# Side-chain swaps in a nanobody against a peptidase M60 domain-containing protein

The target was a peptidase M60 domain-containing protein from Clupeocephala.

Target sequence: MWVALETYMQLQEQFGWDAFKKVFAAYHTMQNVPNDNKGKMNLYAETFSLAVNRNLAPFFKAWGWPIEPATEEKLSNMSVWSDHPMAQYD

Starting nanobody, numbered sequentially along the chain: EVQLVESGGGLVQPGRSLTLSCAASGFTVSDYRMGWYRQAPGKQRELVAAILAHLTNYADSVKGRFTISRDNAKNSIYLQMNSLRPEDTALYYCAADNGRSGGGFDYWGQGTQVTVSS

Every structure and binding outcome here was predicted by computation, and none was measured.

## Trial 1: Y32A/H54G/G103D

Relative to the starting design, Y32A/H54G/G103D neither raised nor lowered predicted affinity. Binder His54 had rested on target Ala25 and Ala26, and binder Tyr32 had grazed target Asn32; neither replacement held a contact. Binder Asp103 only brushed target Ala70, losing the glycine's backbone hydrogen bond to target Lys74. These contacts seemed dispensable here, and the start remained the current lead.

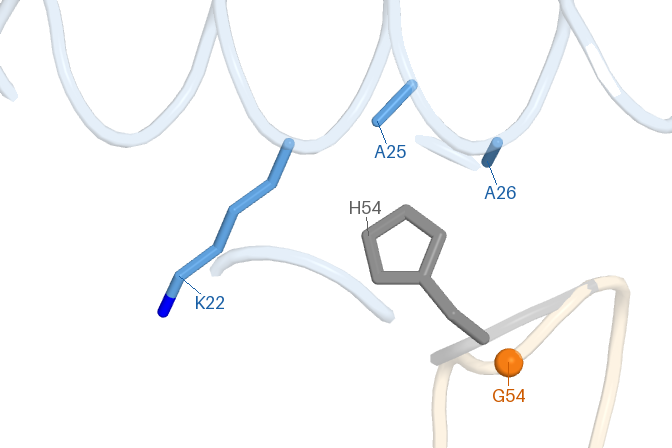
H54G near target Lys22, Ala25 and Ala26, with the old side chain gray, the new one orange and target residues blue. The close-ups each come from a single predicted structure, whose polar contacts are dashed; a bond that most other predictions lack is treated as absent in the text.

## Trial 2: A53L

The predicted outcome of A53L for target engagement was a loss. Binder Ala53 had sat against Ala26 on a target helix, and with leucine the nanobody could not be placed reliably. The larger side chain probably did not fit so near the helix.

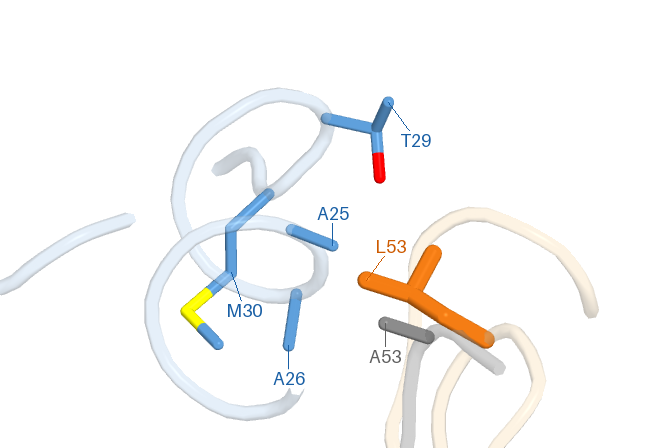
A53L beside target Ala25, Ala26, Thr29 and Met30.

## Trial 3: Y32A/H54D

The modelled complex bearing Y32A/H54D was likely about as tight as the current lead's. The binder again gave up its light touch on target Asn32 and its packing against target Ala25 and Ala26. With both glycine and aspartate tolerated, binder His54 appeared to contribute little. Neither swap was kept.

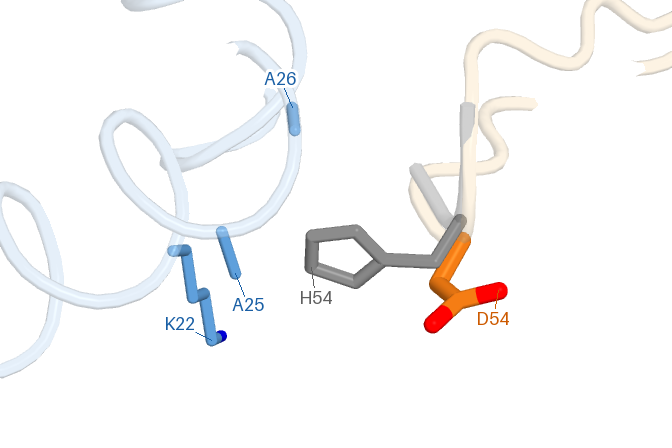
H54D beside target Lys22, Ala25 and Ala26.

## Trial 4: N57Y/N98L/G103Q

With N57Y/N98L/G103Q in place, the binder was predicted to bind worse. Binder Asn57 had lain against target Leu50 and Met78 and hydrogen-bonded to target Asn77. Binder Asn98 had skimmed target Asn32, while the binder's Gly103 backbone had bonded to target Lys74. The variant gave no dependable pose, so contacts could not show which swap was responsible.

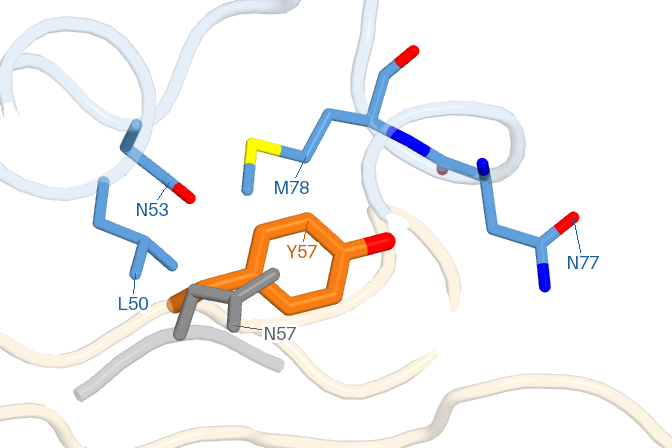
N57Y among target Leu50, Asn53, Asn77 and Met78.

## Trial 5: R33S/H54Y

When the binder carried R33S/H54Y, its predicted affinity rose. Binder Arg33, in CDR1, had formed a salt bridge with target Glu46 but sat near the similarly positive target Lys74. Serine hydrogen-bonded to that glutamate without the charge conflict. In CDR2, binder Tyr54 kept the packing on target Ala25 and Ala26 and also reached target Lys22, lying against it and hydrogen-bonding to its backbone. Either swap could have supplied the gain, and both entered the current lead.

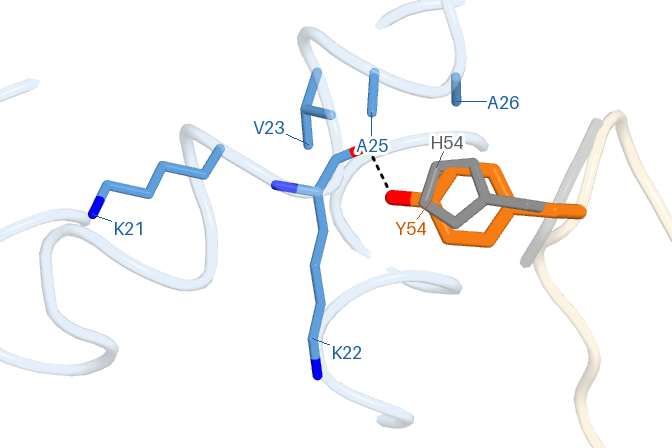
H54Y beside target Lys22, Ala25 and Ala26.

## Trial 6: D31T/A53V/Y54G

Once D31T/A53V/Y54G was introduced, the binder was predicted to hold the target more loosely. Binder Thr31 pressed on target Gln31, which aspartate had only grazed, and binder Val53 added target Met30 to its Ala26 contact. Binder Gly54, however, lost all of the tyrosine's packing and its hydrogen bond. That loss may have outweighed the additions, though crowding by valine was also possible.

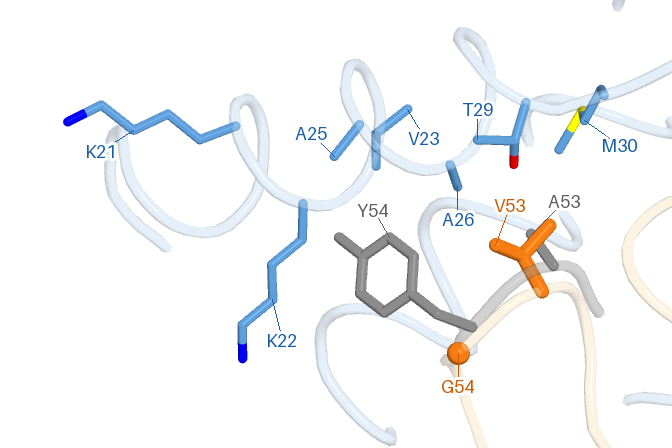
Y54G and A53V near target Lys22, Ala25, Ala26 and Met30.

## Trial 7: S33N/Y54W

Relative to the current lead, S33N/Y54W sharply lowered predicted affinity. The swaps replaced the binder residues that hydrogen-bonded to target Glu46 and the backbone of target Lys22, and no reliable arrangement emerged. Tryptophan is bulkier than tyrosine and lacks its hydroxyl, which may have mattered, but its effect was inseparable from the asparagine's.

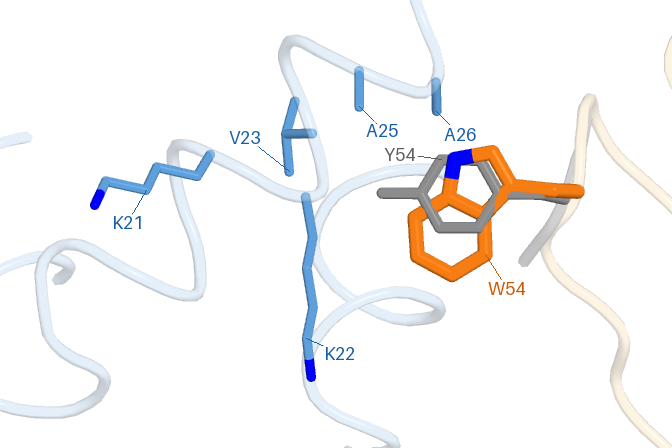
Y54W beside target Lys22, Ala25 and Ala26.

## Trial 8: V29F

The computed outcome of V29F was essentially no change in engagement. Neither valine nor phenylalanine at binder position 29 made a lasting target contact, which probably explained the indifference. The swap was not carried forward.

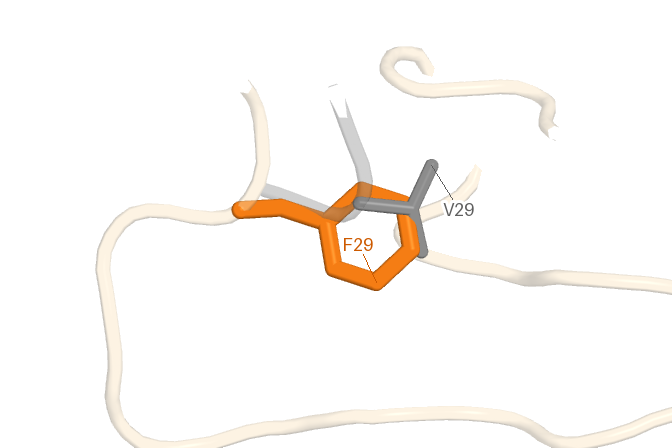
V29F, with no target residue close enough to be drawn.

## Trial 9: S33R/T56V/N57Q

The modelled complex bearing S33R/T56V/N57Q was likely looser than the current lead's. Binder Arg33 regained both its salt bridge to target Glu46 and its closeness to target Lys74. Binder Gln57 preserved the asparagine's contacts, binder Val56 lost a faint touch on target Leu50, and binder Leu47 stopped packing against target Asn77. Renewed charge repulsion was a plausible cause, consistent with trial 5 but not isolated.

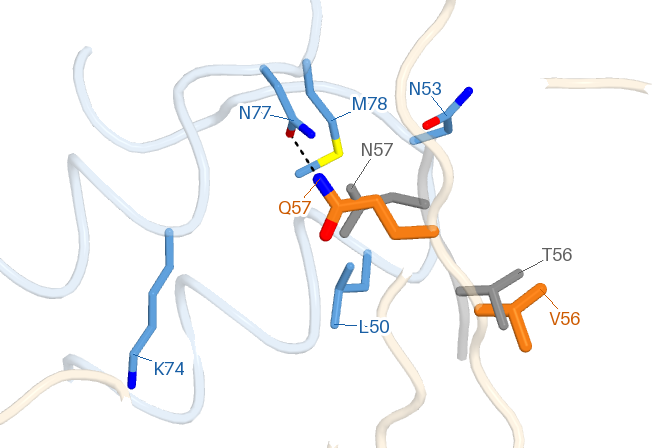
N57Q and T56V near target Leu50, Lys74, Asn77 and Met78.

## Trial 10: L55V/G102K/G104Y

With L55V/G102K/G104Y in place, predicted binding was far worse. Binder Leu55 had nestled among target Ala26, Thr47, Leu50 and Ala51, whereas the two CDR3 glycines had only skimmed the surface around target Ala70. The variant could not be positioned with confidence. Valine may have been too short for the largely nonpolar patch, or replacing the glycines may have strained the loop.

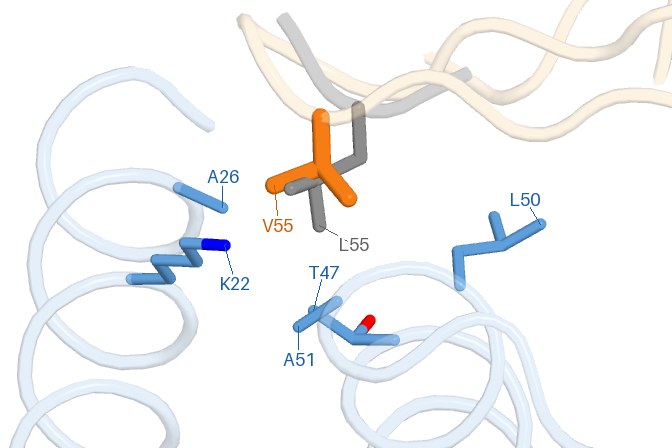
L55V among target Ala26, Thr47, Leu50 and Ala51.

## Trial 11: L52K/G102E

When the binder carried L52K/G102E, its expected affinity fell. Binder Leu52 had contacted target Met30, Glu46, Thr47 and Leu50, of which lysine retained Glu46 and Leu50. Binder Glu102 stayed peripheral, brushing target Ala70. The lost packing suggested that a nonpolar side chain suited binder position 52 better, despite the target's negative charge nearby.

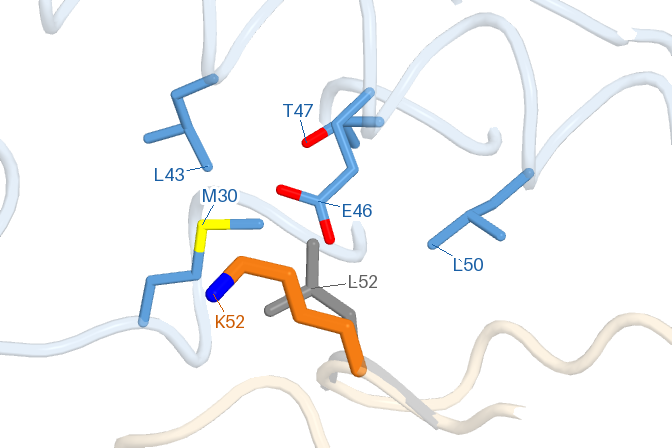
L52K among target Met30, Leu43, Glu46, Thr47 and Leu50.

## Trial 12: L52I/L55V/S101D

Once L52I/L55V/S101D was introduced, modelled binding became much looser. The two binder leucines had covered a surface including target Ala26, Met30, Thr47 and Leu50, and binder Ser101 had lightly touched target Asp36 and Gly39. No trustworthy pose remained. Beta-branched side chains may have fitted poorly despite being hydrophobic, and the new aspartate may have repelled target Asp36.

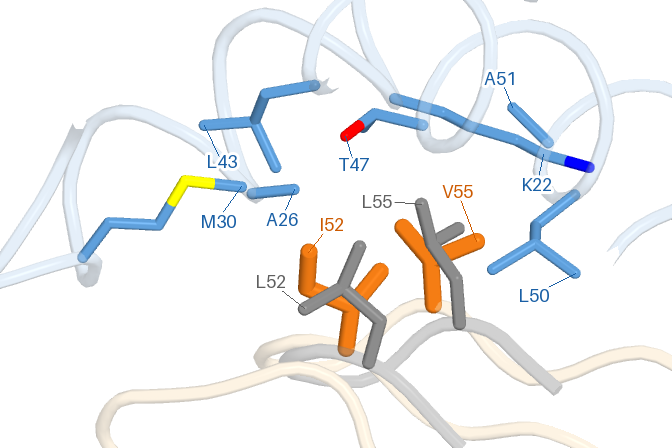
L55V and L52I near target Ala26, Met30, Thr47 and Leu50.

## Trial 13: Y32A/L55D

Against the current lead, Y32A/L55D greatly lowered predicted affinity. The variant had no convincing placement. Binder Tyr32 had only grazed target Asn32, and its removal had been tolerated in the starting design. Suspicion therefore fell on binder Asp55, which put a charge where leucine had met target Ala26, Thr47, Leu50 and Ala51.

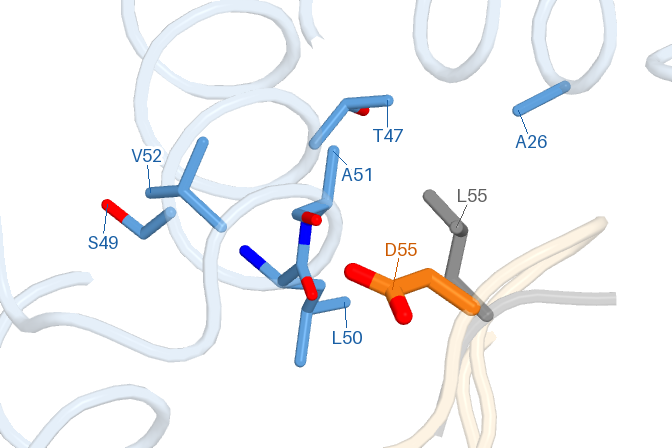
L55D laid onto the earlier design's pose, near target Ala26, Thr47, Leu50 and Ala51.

## Trial 14: S33W

The predicted outcome of S33W for engagement was an improvement. Binder position 33 traded serine's hydrogen bond to target Glu46 for tryptophan packing against target Lys74. Elsewhere, binder Phe105 gained contact with target Glu73, while binder Leu52 left target Leu50. A broad, uncharged ring can lie along a lysine without arginine's repulsion, which plausibly explained the benefit. This variant became the current lead.

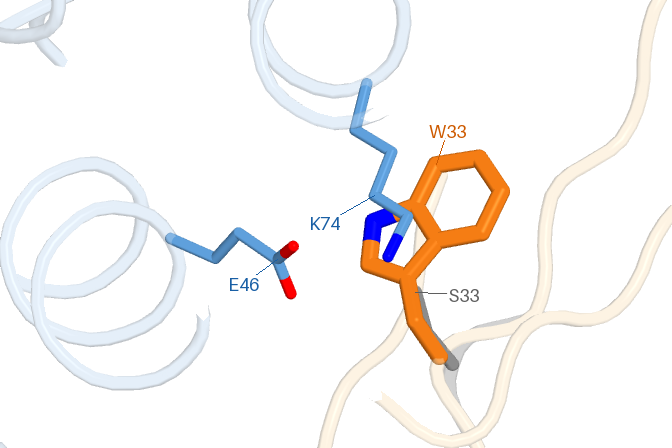
S33W beside target Glu46 and Lys74.

## Trial 15: L55D

The modelled complex bearing L55D was likely far looser than the current lead's. Binder Leu55 had been seated on target Ala26, Leu50 and Ala51, and aspartate left no credible pose. This lone swap supported the suspicion from trial 13: stripping water from a carboxylate against a nonpolar surface was probably too costly.

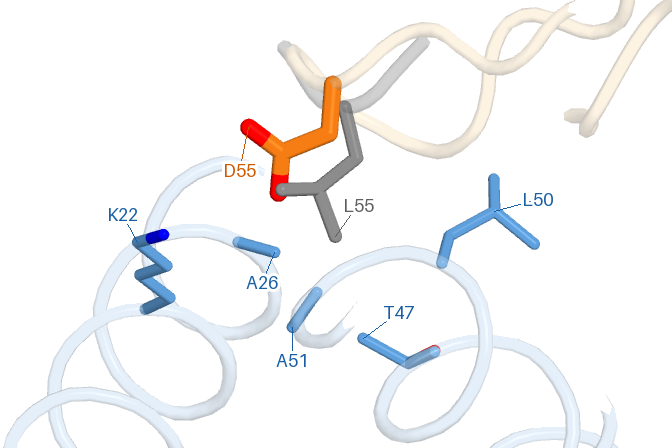
L55D laid onto the earlier design's pose, near target Lys22, Ala26, Leu50 and Ala51.

## Trial 16: Y54P/S101K

With Y54P/S101K in place, the binder was expected to bind much worse. Binder Tyr54 had engaged target Lys22, Ala25 and Ala26, while binder Ser101 had no persistent contact. The variant's placement was uncertain. Proline removed the ring and hydroxyl of tyrosine and may have distorted CDR2, although the lysine could also have contributed.

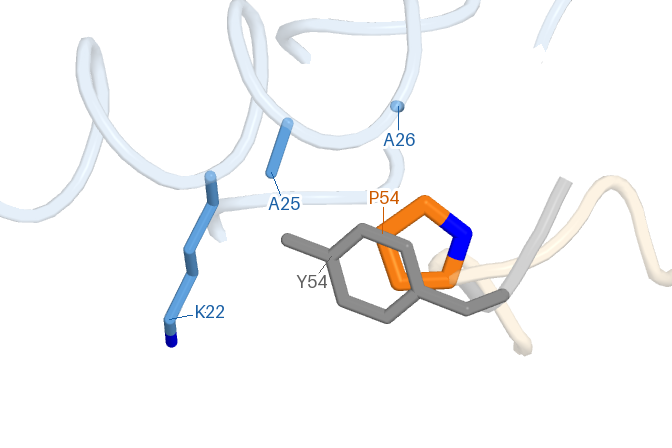
Y54P laid onto the earlier design's pose, near target Lys22, Ala25 and Ala26.

## Trial 17: D31L/N57L

When the binder carried D31L/N57L, its computed affinity fell. Binder Leu31 kept target Gln31 but lost Asn32. Binder Leu57 kept target Met78 and gained Leu50, but gave up the hydrogen bond to target Asn77. Binder Trp33 added packing on target Glu46 and Leu50 and a hydrogen bond to the glutamate.

In the binder's framework, Tyr37 lost its packing and Arg45 its salt bridge with target Glu73, and binder Leu47 came away from target Lys74. The gains apparently did not repay these losses.

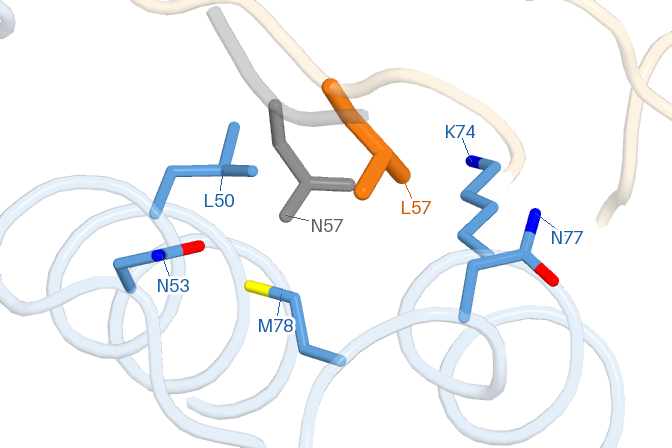
N57L among target Leu50, Lys74, Asn77 and Met78.

## Trial 18: S30G/D31N/G103V

Once S30G/D31N/G103V was introduced, the binder was predicted to bind far more tightly. Binder Gly30 made a backbone-to-backbone hydrogen bond with target Gln31, where serine had held no contact. Binder position 31 moved from target Gln31 and Asn32 to target Thr29, with asparagine packing there and hydrogen-bonding to the backbone. The unchanged binder Tyr32 settled onto target Val33, Pro34 and Leu43, while binder Val103 merely brushed target Ala70.

The binder lost Arg45's salt bridge to target Glu73, along with the packing of its Leu47 on target Asn77 and its Tyr54 on target Lys22. Glycine's backbone freedom may have let CDR1 reseat, but no swap was tested alone. All three entered the current lead.

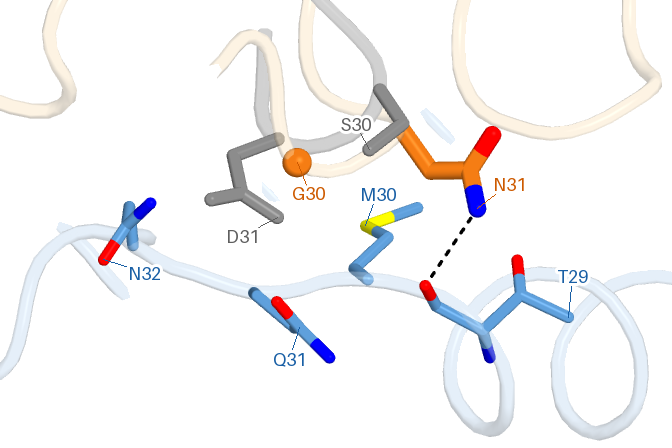
D31N and S30G beside target Thr29, Met30, Gln31 and Asn32.

## Trial 19: W33R/A53M/G102Q

Relative to the current lead, W33R/A53M/G102Q steeply lowered predicted affinity. In that lead, binder Trp33 hydrogen-bonded to target Glu46 and lay against target Glu46, Leu50 and Lys74. Binder Ala53 fitted against target Ala26 and Met30, and binder Gly102 was peripheral. The variant lacked a reliable pose. Repulsion from arginine and crowding by methionine would both fit earlier trials, and the swaps were discarded.

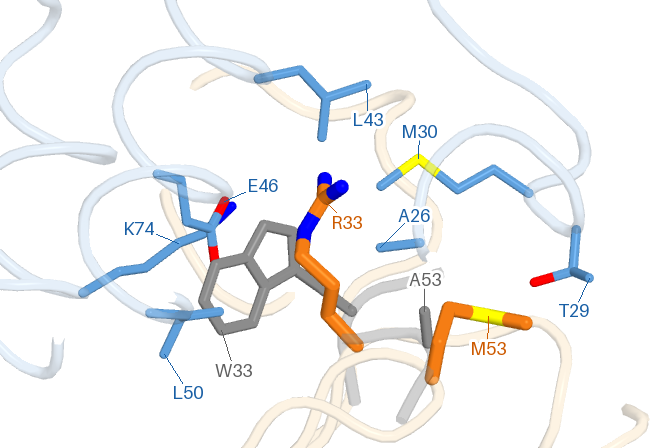
W33R and A53M near target Ala26, Met30, Glu46, Leu50 and Lys74.

## The resulting design: S30G/D31N/R33W/H54Y/G103V

The best design came from trial 18. It was predicted to bind far better than the start, with a confidently modelled interface.

Final sequence: EVQLVESGGGLVQPGRSLTLSCAASGFTVGNYWMGWYRQAPGKQRELVAAILAYLTNYADSVKGRFTISRDNAKNSIYLQMNSLRPEDTALYYCAADNGRSGVGFDYWGQGTQVTVSS

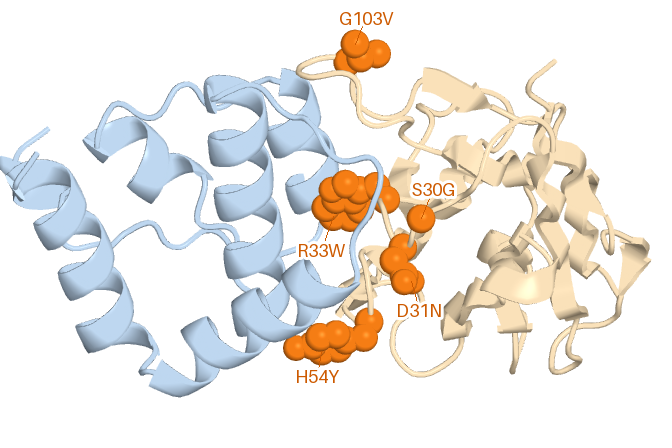
The whole final complex, with the target pale blue, the binder pale orange and side chains that differ from the start as orange spheres.

## What this target wants from a binder

The predictions favored a nonpolar CDR2 core over target Ala26, Met30, Thr47, Leu50 and Ala51: binder Leu52 and Leu55, with a small Ala53. Beside them, binder Tyr54 reached the backbone of target Lys22, and binder Asn57 lay against target Leu50 and Met78.

Near target Glu46 and Lys74, they favored an uncharged aromatic, binder Trp33, with binder Asp97 and Phe105 also engaging the lysine. Binder Gly30 and Asn31, favored as a group with Val103, bonded to the target backbone while binder Tyr32 covered nonpolar surface.

The clearest swaps to avoid in the binder were aspartate at 55 and leucine at 53, each tested alone. Combined swaps also argued, less directly, against positive charge at 33 or 52, beta-branched replacements for the core leucines, and exchanging Tyr54 for glycine, proline or tryptophan.